# Fitting a helical minibinder to a YbaB/EbfC family protein

A patch of protein surface that mixes oily side chains with charges poses a two-part problem. A binder has to cover the hydrocarbon closely without stranding a charged group away from both water and a partner. The patch here belongs to a YbaB/EbfC DNA-binding family protein from Allokutzneria, and the binder is a 94-residue miniprotein that meets it with its first and fourth helices.

Target sequence: MFEARIVEFEQLKRDIDEKLEQVQFMTAALASERFQAWSQKRNVQAVVNGNGELLDIIVAKGALRSAHPHLLGPEVVEAVSAARGLAGAENRRRLRNIVPTMVPDDEER

Starting binder: MSERGERALDEFTAGLERVLGELFNGSPADRERAARALREFERQFRRERYREARRSFDRLEEVVVRTAPSEQEARVYLRFARLQLDELIEAARD

Every structure and outcome here is a computational prediction, and none comes from an assay. Each mutant is built on the running best and compared with it. Edited residues always belong to the binder.

## Helices 1 and 4 against the target's helix and strand

The first mutant has threonine in place of Arg18, a helix 1 residue that lies against the target's Val77. Predicted binding is improved, and this becomes the running best. Thr18 only grazes that valine. The binder's Gln84 picks up the target's Leu72, while the early part of helix 1 loses some contact with the target's His70 and Leu71. These shifts offer no clear explanation for the gain.

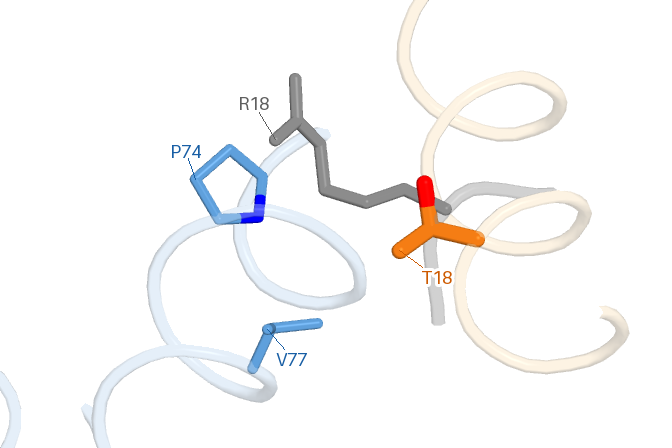
Threonine in place of Arg18 near the target's Pro74 and Val77, with the old side chain gray, the new one orange and target residues blue. Each close-up shows one of several predicted models, with close polar atoms joined by dashes; some don't hold up in repeat predictions, and the text doesn't count them.

Next come isoleucine in place of Phe12, valine in place of Gly15, glutamine in place of Glu73 and phenylalanine in place of Tyr77. On the target, Phe12 and, faintly, Gly15 touch Leu72, while Tyr77 covers Leu54, Ile57, Val76 and Val80. Glu73 sits against the target's Glu53 and Leu54, hydrogen-bonds to the Leu54 backbone and forms a salt bridge with Arg84.

Predicted affinity falls sharply. The binder shifts, Phe77 finds no lasting partner, and Gln73 keeps the hydrogen bond but lacks the salt bridge. Losing that charge may matter, though no edit is isolated.

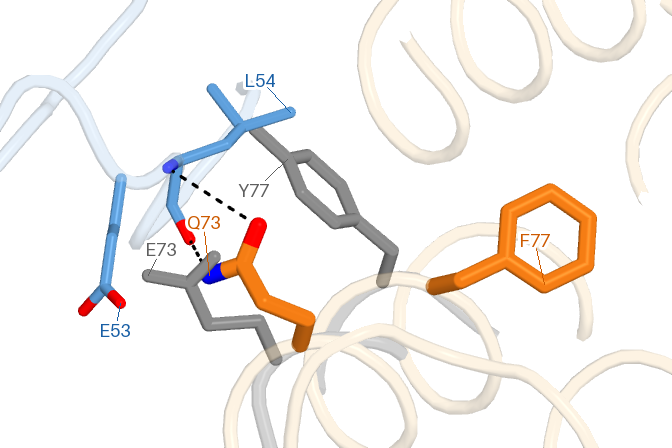
Glutamine in place of Glu73 and phenylalanine in place of Tyr77, with the target's Glu53 and Leu54.

Another mutant puts leucine in place of both Glu73 and Phe80, whose ring nestles among the target's Ile57, Val59, Leu71, Leu72 and Val76. It is a far poorer predicted binder, with no reliable placement on the target. Leucine can make neither of the glutamate's polar bonds and is smaller than the ring, so either edit could be responsible.

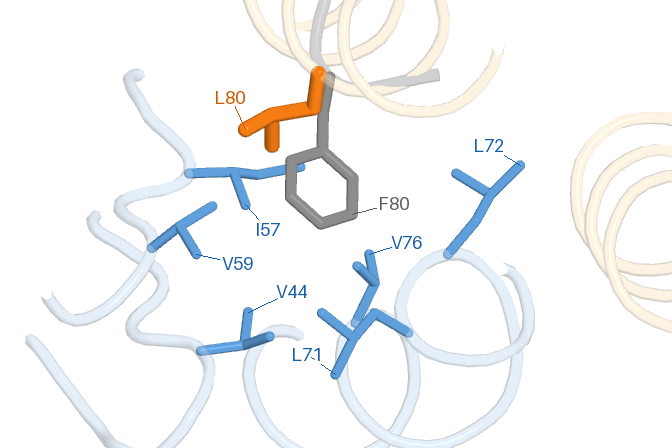
Leucine in place of Phe80, with target residues including Ile57, Val59, Leu72 and Val76.

Glycine in place of Ala81 removes a methyl group that touches the target's Leu72. Predicted binding is reduced. Both this position and the binder's Gln84 lose hold of that leucine, and glycine's flexibility may also loosen helix 4.

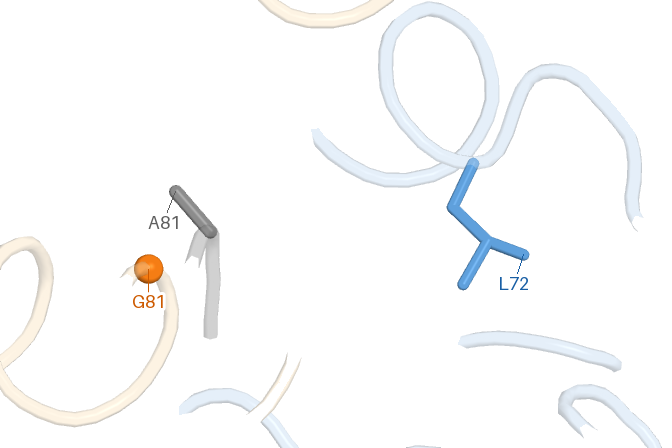
Glycine in place of Ala81, beside the target's Leu72.

Two larger side chains shrink next: glycine in place of Glu11, which hydrogen-bonds to the target's His70, and valine in place of Tyr77, the ring spanning the target's Leu54, Ile57, Val76 and Val80. Predicted affinity rises, and both edits join the running best. Gly11 merely skims the target's Pro69 and His70, and the new valine skims Leu54 and Ile57. The old contacts appear dispensable, but why the pair helps is unclear.

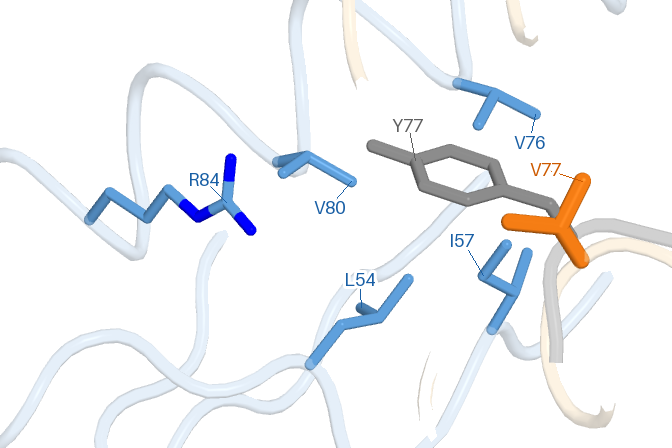
Valine in place of Tyr77, with the target's Leu54, Ile57, Val76, Val80 and Arg84.

The following mutant has leucine in place of Val19, glutamine in place of Arg31, serine in place of Gln72 and aspartate in place of Glu73. Val19 rests on the target's Gly73 and Val76, while Arg31 lies off the interface. Gln72 brushes the target's Glu53 to Leu55, next to Glu73 and its salt bridge.

The set is predicted to weaken binding greatly, and the model cannot settle on a complex. Crowding at 19 and shorter reach at 73 are both plausible causes.

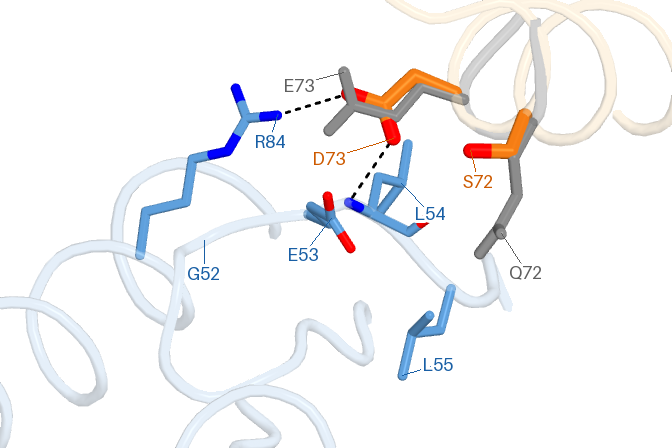
Aspartate in place of Glu73 and serine in place of Gln72, near the target's Glu53, Leu54, Leu55 and Arg84.

## Where helix 1 crosses the target's helix

Tyrosine goes in place of both Glu22 and Leu23, which lean on the target's Val77 and Val80 respectively. The result is a poorer predicted binder. Tyr22 reaches both valines and hydrogen-bonds to the target's Arg84, while Tyr23 moves to its Leu54. The added contacts may not make up for losing the leucine's fit.

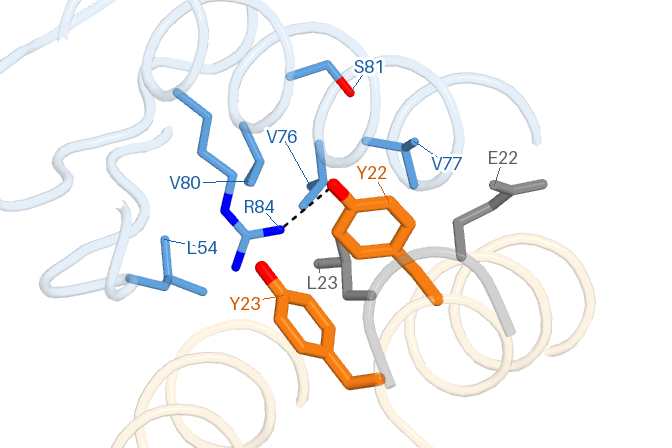
Tyrosines in place of Glu22 and Leu23, with target residues including Leu54, Val77, Val80 and Arg84.

Leucine in place of Gly15 adds bulk where the binder just brushes the target's Gly73. Predicted affinity falls. Leu15 reaches the target's Leu72, but the binder's Val19 loses Gly73, and its Gln84 loses both Leu72 and a hydrogen bond to the backbone of the target's Pro69. A side chain here probably wedges the surfaces apart, which would also fit the earlier mutant carrying valine.

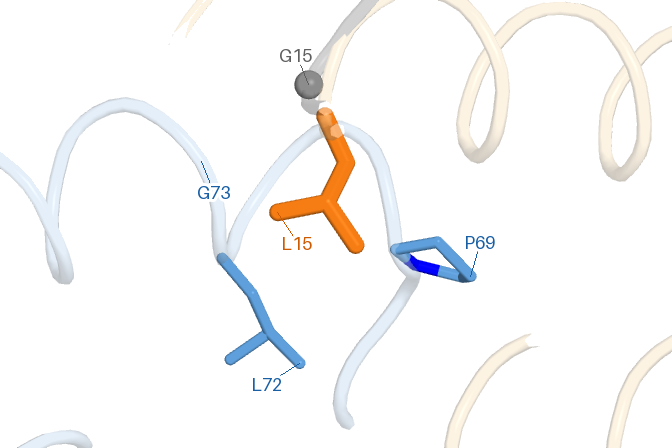
Leucine in place of Gly15, near the target's Pro69, Leu72 and Gly73.

## Helix 4 from the target's Asp56 to Arg65

Isoleucine in place of Leu83 moves a branch point in a side chain that only grazes the target's Leu64. This is predicted to weaken binding. The grazing contact persists, but the binder's Gln84 lets go of the target's Pro69 and Leu72, and its Glu87 lets go of Leu64. Branching next to the backbone may nudge this stretch of helix out of position.

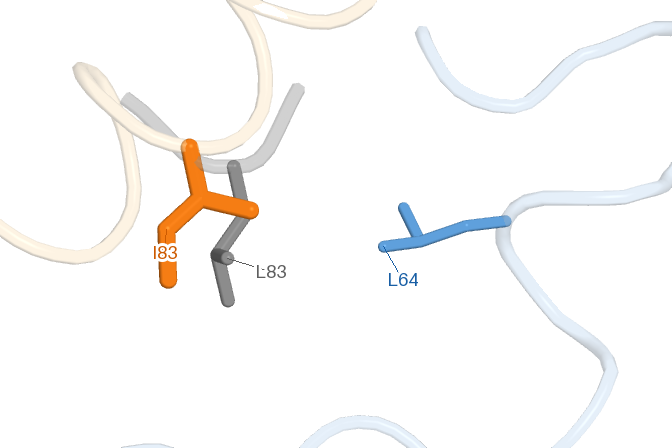
Isoleucine in place of Leu83, beside the target's Leu64.

Methionine in place of Arg79 comes together with serine in place of Gln84. The arginine forms a salt bridge with the target's Asp56, and the glutamine touches its Leu72 and bonds to the Pro69 backbone. Predicted binding is greatly reduced, and no dependable arrangement emerges. Methionine has no charge and serine little reach, so both polar links are probably lost.

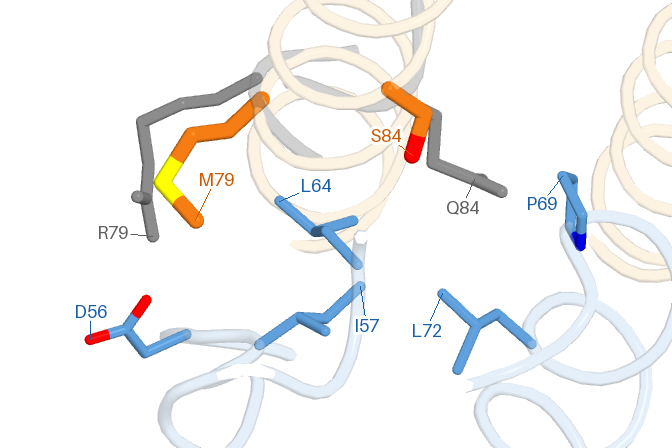
Methionine in place of Arg79 and serine in place of Gln84, with target residues including Asp56, Pro69 and Leu72.

Aspartate in place of Glu87 shortens a side chain that lies along the target's Leu64 and pairs with its Arg65. Predicted affinity falls. Asp87 still touches the leucine, but the salt bridge is gone, as is the binder's Gln84 contact with the target's Leu72. The acid apparently needs its extra carbon to reach the arginine.

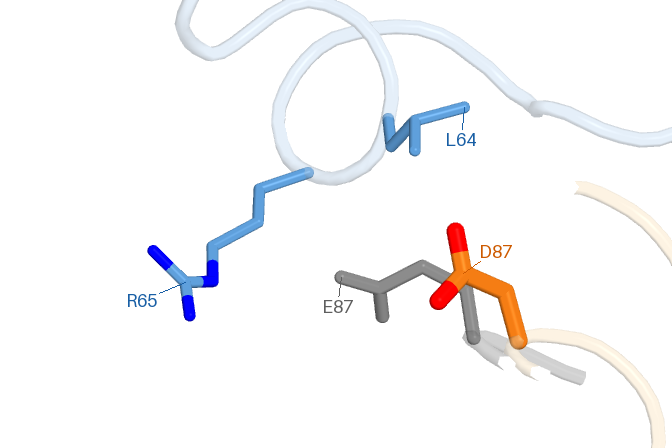
Aspartate in place of Glu87, with the target's Leu64 and Arg65.

## Around the target's Val80, Arg84 and Asp56

Here glutamine goes in place of Leu23, which covers the target's Val80, and aspartate in place of Glu73, the partner of its Arg84. This mutant is a much poorer predicted binder. Asp73 keeps both the salt bridge and the bond to the target's Leu54 backbone, whereas Gln23 leaves the valine. Farther off, the binder's Gln84 trades the target's Pro69 and Leu72 for Leu64. Lost hydrophobic cover may contribute, as may a shorter acid tugging helix 4 out of line.

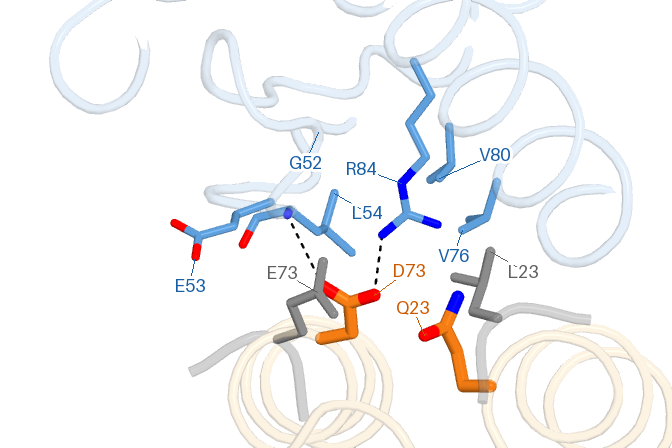
Aspartate in place of Glu73 and glutamine in place of Leu23, with target residues including Leu54, Val80 and Arg84.

Leucine in place of Arg79 changes only the partner of the target's Asp56. Predicted affinity drops steeply, and the binder's position becomes uncertain. With no other edit involved, the likely cause is the missing salt bridge, since hydrocarbon offers a carboxylate nothing.

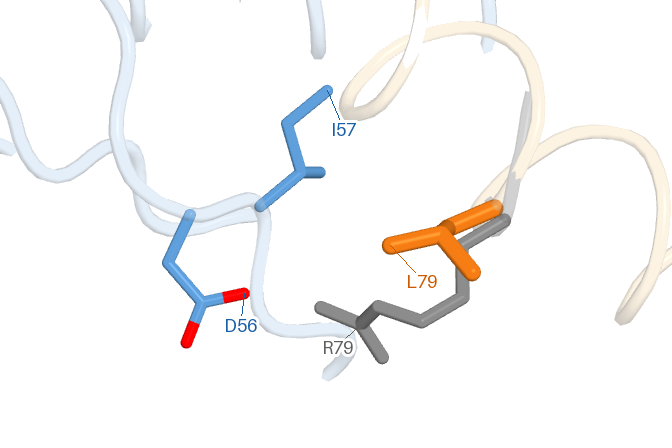
Leucine in place of Arg79, near the target's Asp56 and Ile57.

Methionine in place of Leu23 keeps an oily group at the position facing the target's Val80. Predicted binding is reduced. Met23 leaves the valine and only brushes the target's Leu54 and Arg84. Tyrosine and glutamine also missed the valine, which suggests that leucine's shape matters along with its hydrophobicity.

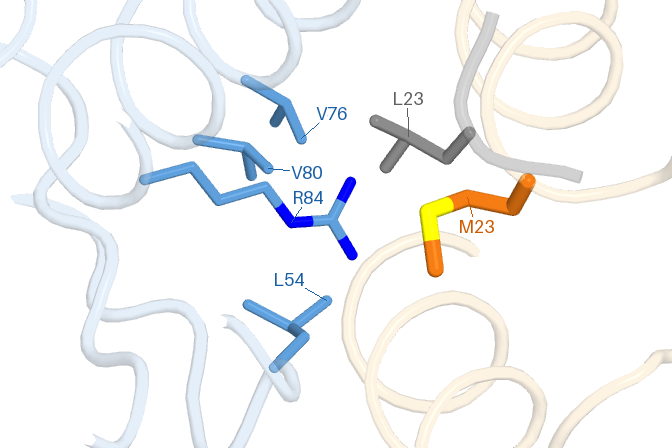
Methionine in place of Leu23, with the target's Leu54, Val76, Val80 and Arg84.

Tyrosine in place of Arg79 offers a hydroxyl where a positive charge meets the target's Asp56. The edit is predicted to weaken binding severely. The binder docks differently, with Tyr79 against the target's Val99 and Pro100. All the neutral replacements fare badly, so the charge pair probably helps fix the binder's position.

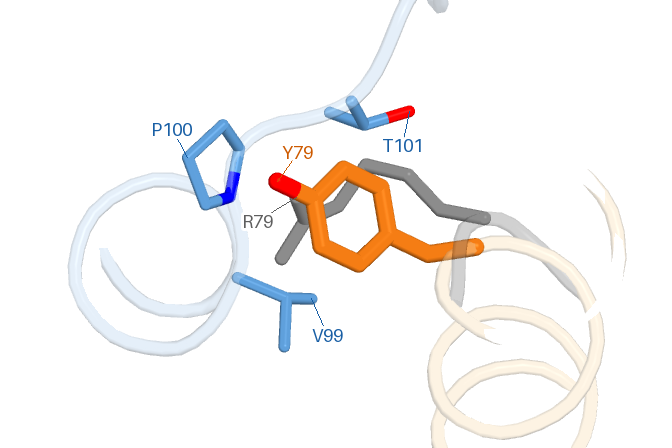
Tyrosine in place of Arg79, with the target's Val99, Pro100 and Thr101.

## The rim of the interface and the center beside it

One mutant combines isoleucine in place of Ala8, lysine in place of Leu83, aspartate in place of Gln84 and lysine in place of Glu90. On the target, Ala8 grazes Pro69, Leu83 grazes Leu64, Gln84 holds Pro69 and Leu72, and Glu90 pairs with Arg65.

Predicted binding is greatly reduced, leaving no trustworthy complex to inspect. Lys90 would face a like charge, and the other new charges would sit near leucines, but their effects cannot be separated.

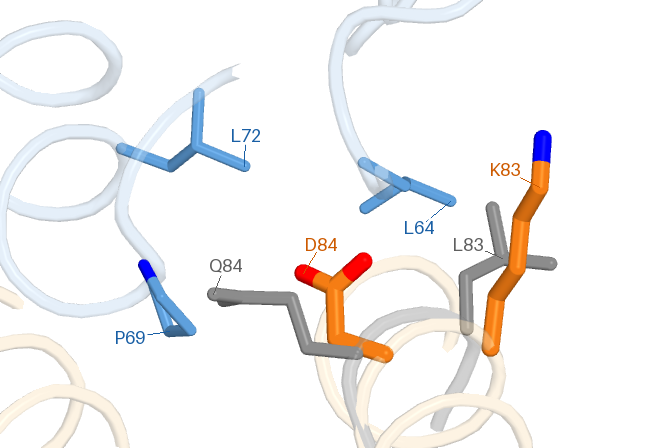
Aspartate in place of Gln84 and lysine in place of Leu83, with the target's Leu64, Pro69 and Leu72.

Aspartate in place of Leu23 is paired with tyrosine in place of Ser70. The leucine covers the target's Val80, and the serine, in a loop, lightly touches its Glu53. Predicted affinity falls a long way, and the docking is unresolved. A carboxylate is a poor cover for valine, although the bulky tyrosine may share the blame.

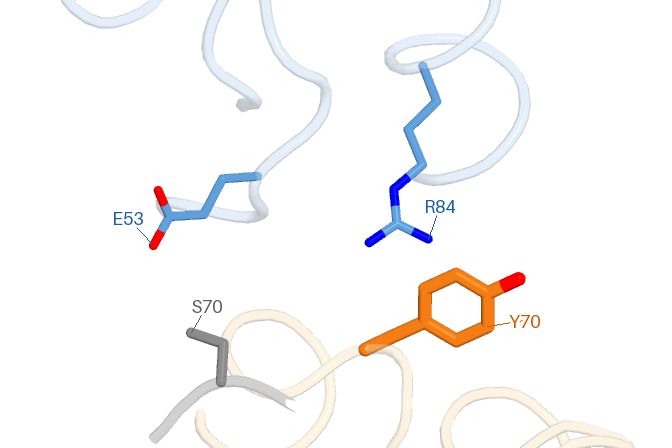
Tyrosine in place of Ser70, near the target's Glu53 and Arg84.

Leucine in place of Glu22 sets a hydrophobic side chain where the glutamate lies against the target's Val77. It makes a far poorer predicted binder, with no convincing placement. The contacts do not explain this. Perhaps this edge position needs a charged tip facing water, which tyrosine also lacked.

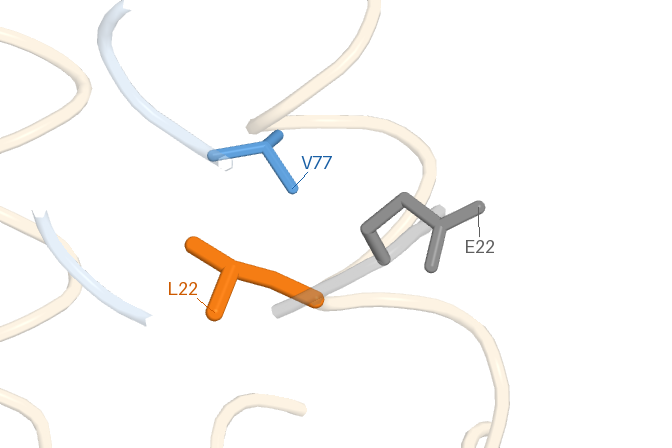
Leucine in place of Glu22, beside the target's Val77.

Another combination has isoleucine in place of Ala37, methionine in place of Phe80, isoleucine in place of Ala91 and glutamate in place of Asp94. Of the old residues, only Phe80 holds the target steadily, at Ile57, Val59, Leu72 and Val76. Predicted binding is improved, and all four edits are kept.

Met80 retains those partners except Leu72. Ile91 settles against the target's Leu64 and Arg65, and Glu94 forms a salt bridge with that arginine, while Ile37 stays off the interface. The binder's Gln84 exchanges the target's Pro69 and Leu72 for Val59. The longer grip at the end of helix 4 is a plausible source of the gain, but no single edit can take the credit.

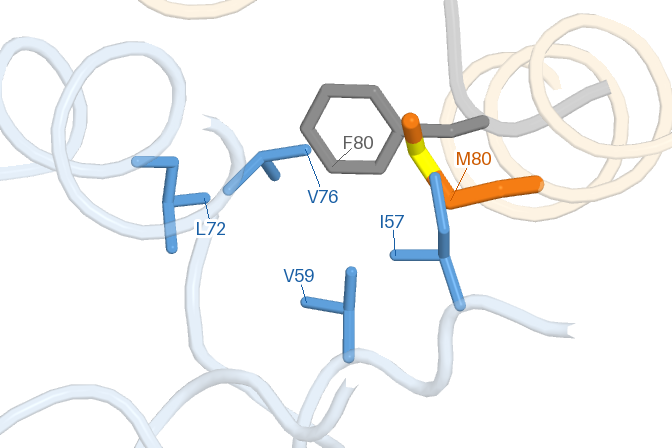
Methionine in place of Phe80, with the target's Ile57, Val59, Leu72 and Val76.

## What this target asks of a binder

That mutant is the best overall, a far better predicted binder than the start, with a confidently modelled interface. It carries Gly11, Thr18, Ile37, Val77, Met80, Ile91 and Glu94.

Final binder: MSERGERALDGFTAGLETVLGELFNGSPADRERAARILREFERQFRRERYREARRSFDRLEEVVVRTAPSEQEARVVLRMARLQLDELIEIARE

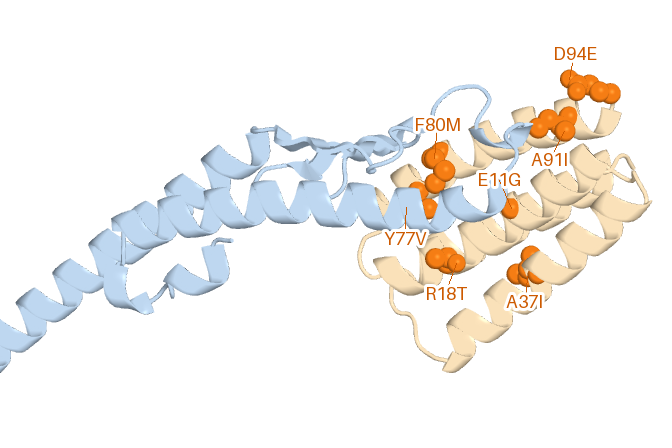
The whole final complex, with the target pale blue, the binder pale orange and side chains that differ from the start as orange spheres.

The predictions favor a hydrophobic center flanked by well-placed charges. On helix 4, the binder's Val76 lies along the target's strand from Leu54 to Ile57, and methionine or phenylalanine at 80 covers the target's Ile57, Val59 and Val76. On helix 1, Val19, Glu22 and Leu23 meet the target's helix, with leucine preferred at 23 over everything else tried.

Among charges, the predictions favor arginine at 79 for the target's Asp56 and, on evidence from combined edits, glutamate at 73 for its Arg84 and Leu54 backbone. Long acids at 87, 90 and 94 gather around the target's Arg65, while the binder's Gln84 and Ile91 cover its Leu64.

The changes to avoid are a neutral residue at 79, a shorter acid at 87, bulk at 15, leucine at 22, glycine at 81 and isoleucine at 83. Small residues serve at 11, 18 and 77, so the predictions favor a close fit and matched charges over simply touching more of the target.